A protein surface that mixes greasy side chains with acids, amides and exposed backbone poses an awkward chemical problem: a binder has to cover the nonpolar parts without stranding the polar ones away from water. The site here, formed from helices, loops and a bit of strand on an EthD domain-containing protein from Hypocreales, was such a surface. The binder was a nanobody, numbered sequentially along its chain and not by an antibody scheme. Every structure and binding outcome below came from computer prediction, and none was measured.

Target sequence: MATVMVLYPKTTGGLSFDMRYYVSNHMPLVVKIWGPLGLESWEVLSFDNNPDPRYYACSIFKFADTAQAEQSLAVPEASTLFEDVPNFTNITPTVILGKVTGSWSKA

Starting nanobody: QVQLVESGGGLAKPGGSLRLSCVATGTPSDSSIMGWYRQAPGKDRELVAEITRRGNTIYADSVKGRFTISRDDAKNAVYLQMSDLKSEDTAVYYCNIQFFYRAGYGMGTDDYWGQGTRVTVSS

In silico complex, binder last:
């Protein structure tokens, strides 16, 4: 199990983030490209109600293993996802990949 | 090479109008944010307005309602319509284009700046 986190850091100056586009337009594009490569789920976090001084938003992508996550981040078709970013935000995202070394789920 | 050519600056009276234009050449992709920044004497450069590829806009509070940013992707151009000009708007205005690209697992941006065009608002 591996997790990709995409973080949108707050910057000085004006911030623009179109959350509706991100969830309704960008995420289906992510599923189209990464779904066949092992994407298992996505979640988008908004910090509007509980502001974080460092980040405006975050998305969490679950993959079966690190190899599938790395392949998904590296495929040429992923350029479409990165090139879509200026359609919804002026924030440059930070992308972090981690291997899951422990988990618990309530059935 | 990316080159940005600005025009439209000059002298205006309070309450007047100016239209700034910026045309880009040699752009590496369509994946861009376009904007205008300004720098008054003795001050830091500040954001005036930005526009995304889909047309979403951000304005500094000090210009909101008076300035309008627009873009024309066919001409690789960004415009700033300035209305109801005030002495506080006196500054050098810079065109900015940011391009988003892949960098390893993540992203980077390349920023390009015009030479600046002077706007002076005085009675």
């Amino acid at each position: 199990m591996a997790t990709v986190m995409v973080l949108y850091p707050k910057t000085t100056g004006g911030l623009s983030f179109d959350m509706r586009y991100y969830v309704s337009n960008h995420m289906p594009l992510v599923v189209k490209i990464w779904g066949p490569l092992g994407l298992e789920s996505w979640e988008v976090l908004s910090f509007d109600n509980n502001p974080d001084p460092r980040y405006y938003a975050c998305s969490i992508f679950k993959f079966a293993d690190t190899a599938q996550a790395e392949q998904s981040l590296a495929v040429p078709e992923a350029s479409t996802l990165f090139e879509d970013v200026p359609n919804f935000t002026n924030i440059t995202p930070t992308v972090i990949l981690g291997k899951v070394t422990g988990s618990w789920s309530k059935a | 090479q990316v080159q940005l050519v600005e025009s439209g600056g000059g002298l205006a009276k309070p309450g007047g109008s100016l239209r700034l234009s910026c045309v880009a050449t040699g752009t590496p992709s369509d994946s861009s944010i376009m904007g205008w920044y300004r720098q008054a004497p003795g001050k830091d450069r500040e954001l005036v307005a930005e526009i995304t590829r889909r047309g979403n806009t951000i304005y500094a509070d000090s210009v909101k309602g008076r300035f309008t940013i627009s873009r024309d992707d066919a001409k690789n151009a960004v415009y700033l319509q300035m209305s109801d000009l005030k002495s506080e708007d006196t500054a050098v205005y810079y065109c900015n284009i940011q391009f988003f690209y892949r960098a390893g697992y993540g992203m980077g941006t390349d920023d390009y700046w015009g030479q600046g065009t002077r706007v002076t608002v005085s009675s």

In the starting model, the nanobody's CDR1 loop lay against target E83, P86 and N90. CDR2 reached from target G14 through Y21 and over to N87, while CDR3 covered target L73, F82, V85 and their neighbors. Each variant was built on the best design so far, the working design, and compared with it. All changes were in the nanobody.

S31N, in CDR1, left predicted binding about the same. The serine had rested against target E83 and hydrogen-bonded to its backbone, whereas the asparagine only grazed E83 and P86. Gains elsewhere, including a hydrogen bond from binder T109 to target T92, may have offset the losses. The serine stayed.

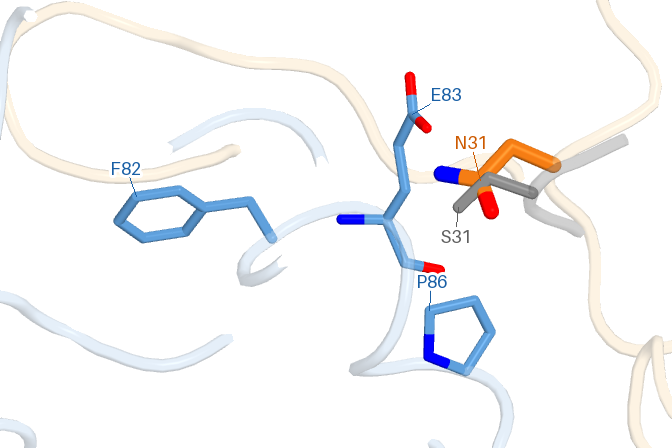
S31N beside target F82, E83 and P86, with the old side chain in gray, the new one in orange and target residues in blue. Each close-up shows one of several predicted models, with close polar atoms joined by dashes; the text follows the consensus of the predictions, so the two can differ.

Next door, S32G also made no real difference to predicted binding and was not kept. The serine had only brushed target P86, and the glycine made no lasting contact. Binder S31 let go of target E83 while binder R53 picked up a hydrogen bond to that residue's backbone, apparently an even trade.

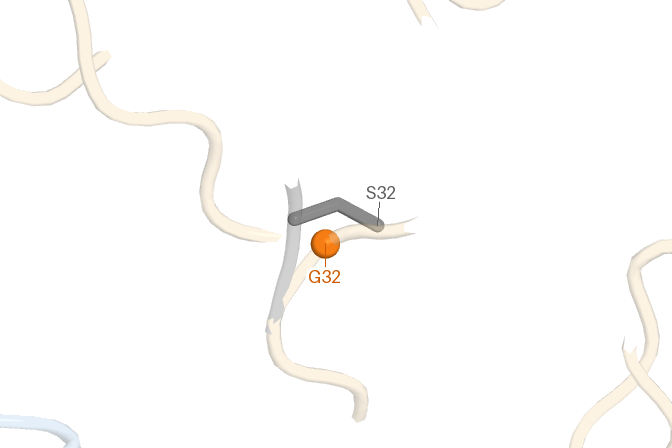
S32G, with no target residue near enough to be drawn.

T52R+F100Q+Y105F was predicted to impair binding severely, and the model could not place the nanobody with confidence. In CDR3, F100 had covered target V85, P86 and T92, a largely nonpolar patch that glutamine would probably suit poorly. But the variant also put a long, charged arginine near target P86 and N87 and removed the hydroxyl from a tyrosine lying against target E70 and L73, so no single change could be blamed.

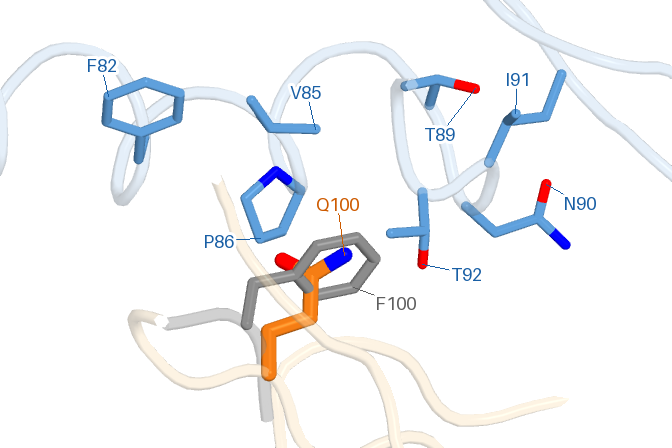
F100Q among target F82, V85, P86 and T92.

R102W, in CDR3, improved predicted binding and entered the working design. The arginine had hydrogen-bonded to target S79 and the backbone of L73, A74 and V75, while leaning on S79 and F82. Tryptophan kept the bond to L73 and spread across target L73, A78, S79, F82 and V95. Its broad ring, which carries an NH donor, seemed a better match for this mostly nonpolar surface, even though binder Y105 lost its contacts.

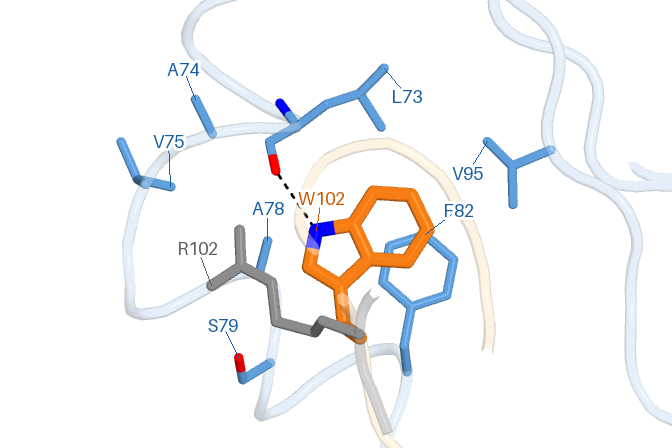
R102W with target L73, A74, V75, A78, S79, F82 and V95.

I33V removed just a methylene group from CDR1, yet predicted binding fell sharply. Valine still touched target P86 and N90, as isoleucine had. The visible losses were in CDR3, where binder F100 left target T92 and binder W102 left target V95. The isoleucine may have helped to seat that loop, though such small shifts hardly accounted for the size of the drop.

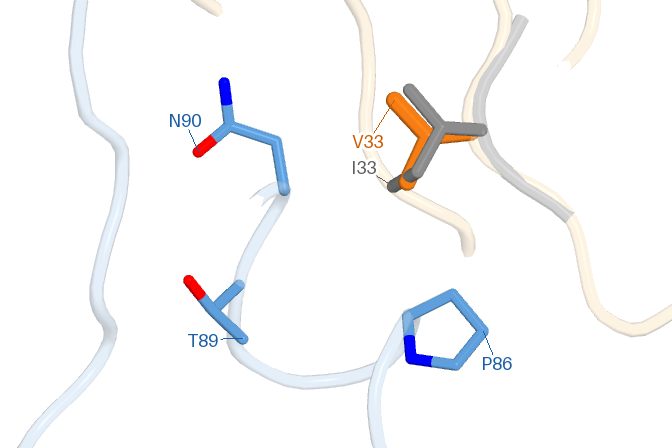
I33V next to target P86, T89 and N90.

A large predicted loss also followed W102M, which yielded no reliable model of the complex. Methionine is hydrophobic, but it has neither the flat ring that had covered target L73 through V95 nor a side-chain donor for the L73 backbone. Both arginine and tryptophan offer a planar group and a donor, suggesting that greasiness alone was not enough here.

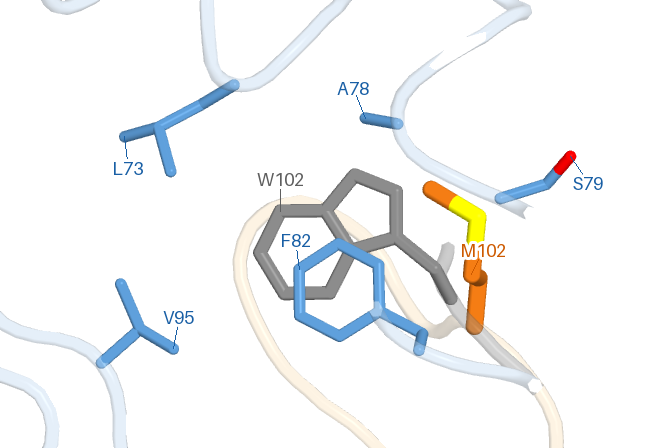
W102M facing target L73, A78, S79, F82 and V95.

I58A, in CDR2, was predicted to impair binding. Isoleucine had lain along target G14, L15 and S16, and alanine reached only G14 and L15. The shorter side chain presumably covered too little of this loop, and isoleucine was retained.

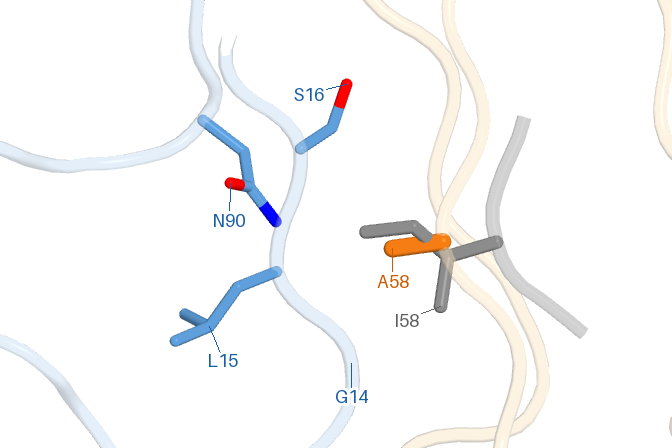
I58A alongside target G14, L15, S16 and N90.

With N56G, also in CDR2, predicted binding improved greatly, and the change was carried forward. The asparagine had hydrogen-bonded to target D18 in the starting model, but by now it merely skimmed S16 and D18. Glycine itself did little more than graze S16, yet binder T52 settled against target T89 and binder I58 reached target N90. Glycine permits backbone angles that other residues resist, so it may have let the loop fit more closely.

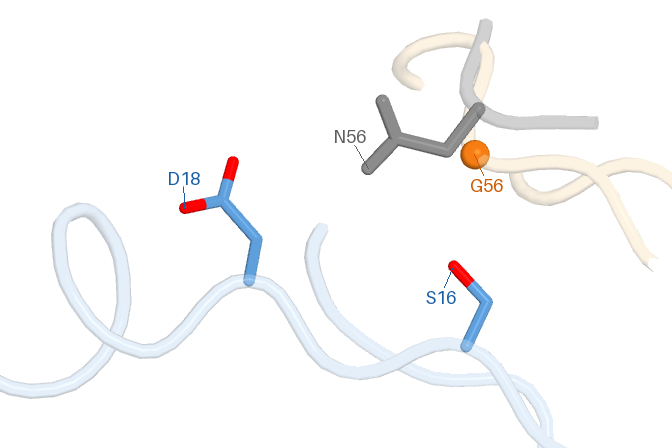
N56G near target S16 and D18.

S31A+R53G+M107E weakened predicted binding and was set aside. Alanine lost the serine's hydrogen bond to target E83, while glycine at 53 kept the backbone bond to target P86 but gave up the side-chain contact with N87. In CDR3, M107 had touched target F82 and P93, and glutamate lay against P93 and T94 instead. A charge may have been unwelcome beside the phenylalanine, but this variant could not separate the effects.

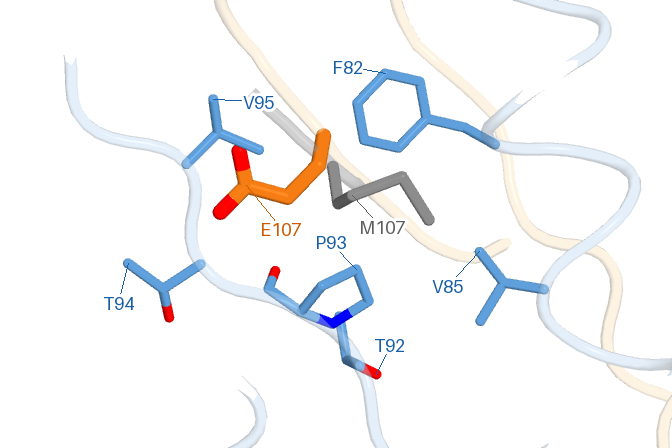
M107E with target F82, V85, P93 and T94.

M107Q on its own was predicted to impair binding heavily. Glutamine stayed against target P93 and even gained a hydrogen bond to its backbone, but like glutamate it lost F82. The contact between methionine's nonpolar thioether and that aromatic ring was probably worth more than the new bond.

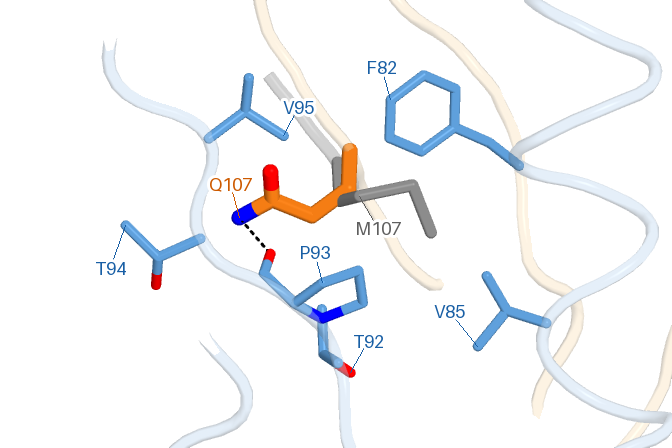
M107Q with target F82, V85, P93 and T94.

For S31D+S32P+F100Y, predicted binding was much worse, and no trustworthy placement emerged. Aspartate brought a negative charge to a position beside target E83, and proline restricted the CDR1 backbone. Tyrosine added a hydroxyl to a ring that had been nestled against target V85, P86, I91 and T92. Any of these could have been responsible.

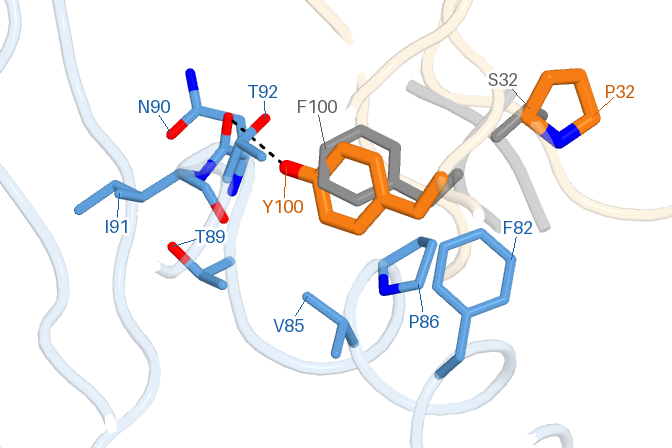
F100Y and S32P with target V85, P86, N90, I91 and T92.

T52V+I58W+G104I likewise impaired predicted binding badly and left the complex unresolved. Valine removed the hydroxyl of a threonine lying against target T89 and N90. Tryptophan added bulk where isoleucine had fitted between the target's G14 loop and N90, and isoleucine replaced a flexible CDR3 glycine near target L73. Crowding was a plausible cause, though it could not be assigned to one position.

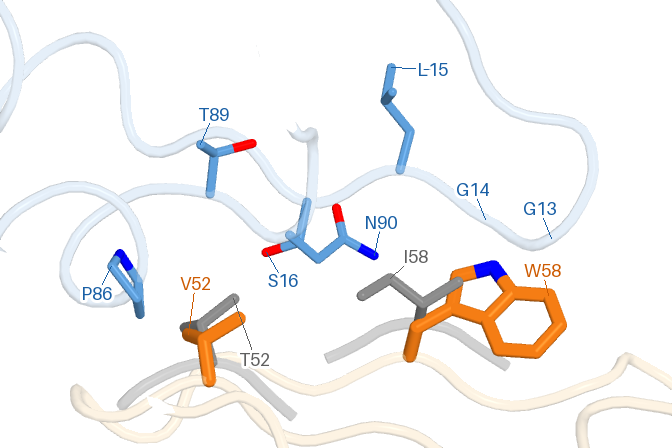
I58W and T52V with target G14, L15, S16, T89 and N90.

R53G alone had essentially no effect on predicted binding and was not adopted. The side-chain contact with target N87 disappeared, but the backbone hydrogen bond to target P86 survived, and binder S31 and R54 formed new bonds to N87. The arginine side chain thus looked dispensable, which pointed toward the other changes, or the combination, as the trouble in S31A+R53G+M107E.

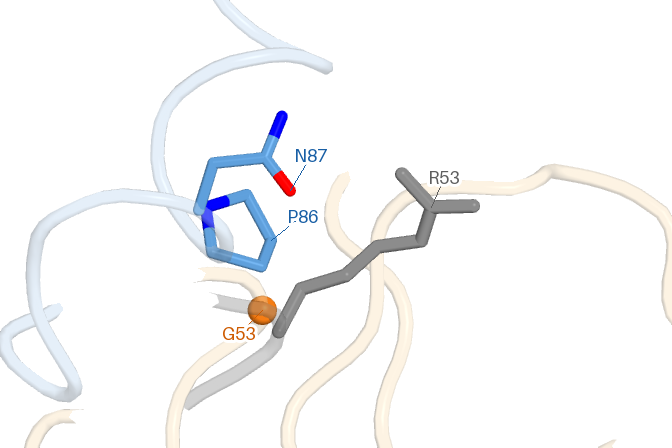
R53G beside target P86 and N87.

Q98R+G106Q+D110T, all in CDR3, was predicted to improve binding and joined the working design. The contacts did not explain why: position 98 only brushed target N90 before and after, and the other two never engaged the target steadily. A more positive net charge or an altered loop shape might have helped, but no change could be credited individually.

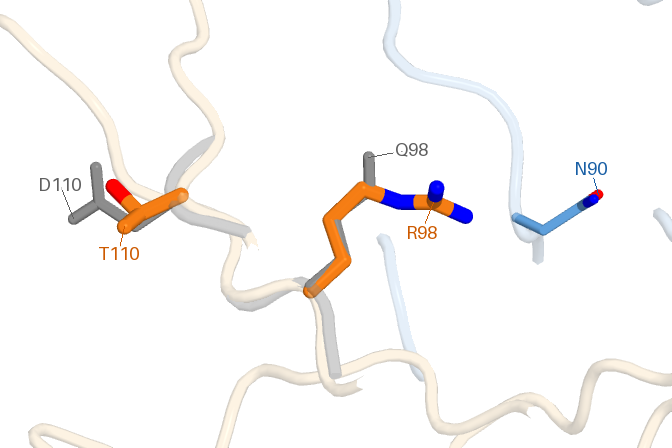
Q98R and D110T with target N90.

S31N+I58M+T109N lowered predicted binding and was dropped. This time asparagine at 31 kept the backbone bond to target E83, though it no longer rested against that residue, and position 109 remained marginal to target T92. Methionine at 58 held target G14 and L15 but lost S16 and N90. Since S31N had been neutral in the starting design, the loss of branched isoleucine was a reasonable but unproven suspect.

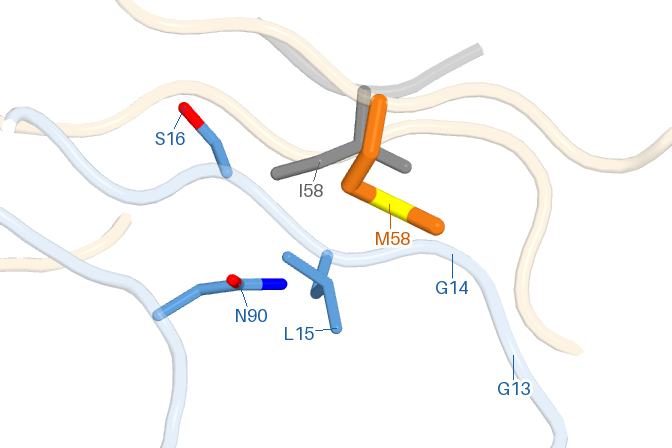
I58M along target G13, G14, L15, S16 and N90.

Predicted binding dropped steeply with I33F+R54K+F100L. Phenylalanine at 33 added a contact with target T89, but lysine at 54 lost target Y21, and leucine at 100 kept V85 and P86 while losing I91 and T92. Binder S31 also lost its bond to target E83. Together, these chemically similar replacements seemed to fit the surface less well.

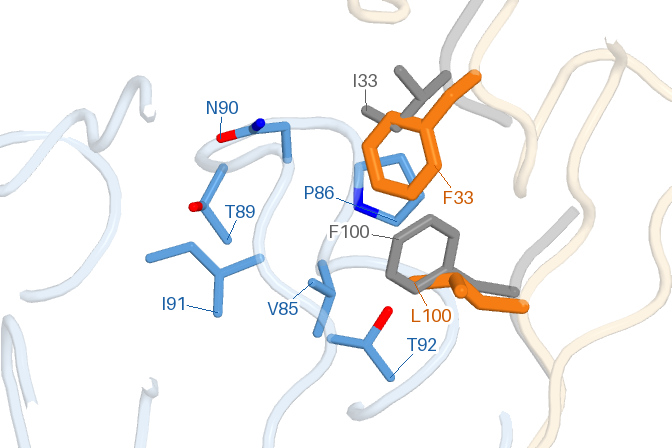
F100L and I33F with target V85, P86, T89, N90, I91 and T92.

R54M+I58D+Y101A was predicted to impair binding and was not kept. Methionine preserved the arginine's contacts with target Y21 and N87, and alanine removed a tyrosine that had scarcely reached target E83. Aspartate at 58 hydrogen-bonded to target N90 and the G14 backbone but left L15 and S16. Those bonds may not have repaid the lost nonpolar cover, although the accompanying changes could also have contributed.

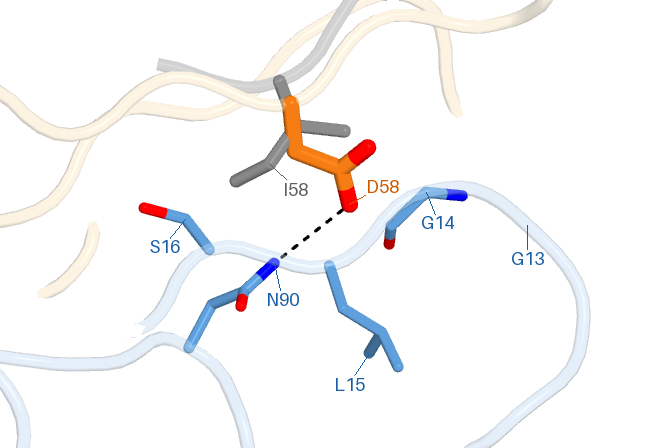
I58D with target G14, L15, S16 and N90.

The best design overall carried N56G+Q98R+R102W+G106Q+D110T. It was predicted to bind far better than the starting nanobody, with a confidently modelled interface.

Final sequence: QVQLVESGGGLAKPGGSLRLSCVATGTPSDSSIMGWYRQAPGKDRELVAEITRRGGTIYADSVKGRFTISRDDAKNAVYLQMSDLKSEDTAVYYCNIRFFYWAGYQMGTTDYWGQGTRVTVSS

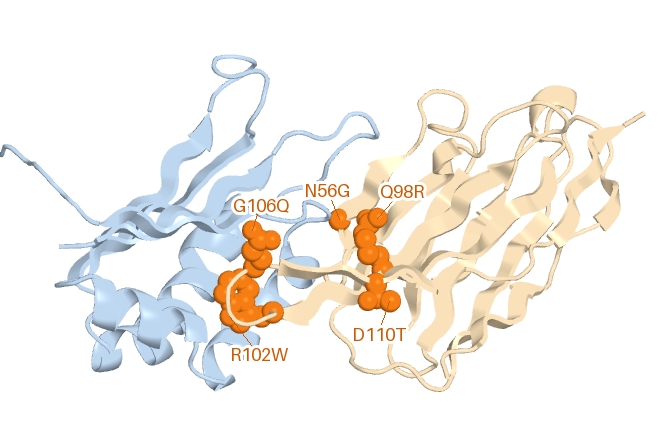
The whole final complex, with the target in pale blue, the binder in pale orange and side chains that differ from the start as orange spheres.

For this target, the predictions favored closely fitted nonpolar side chains supported by hydrogen bonds to the target's backbone. In CDR3, that meant tryptophan at 102, covering target L73, F82 and V95 while bonding to L73, and methionine at 107 against target F82 and P93. Phenylalanine at 100 covered target V85, P86, I91 and T92, though it was never replaced on its own. Elsewhere, the predictions favored isoleucine at 33 over target P86 and N90, isoleucine at 58 along the target's G14 loop, and glycine at 56. Binder E50 bonded to target N90 throughout the starting and final models, and positions 31, 32 and 53 tolerated the single changes tried. The moves to avoid were shrinking 33, 58 or 102 and making 107 polar, even in exchange for a new hydrogen bond.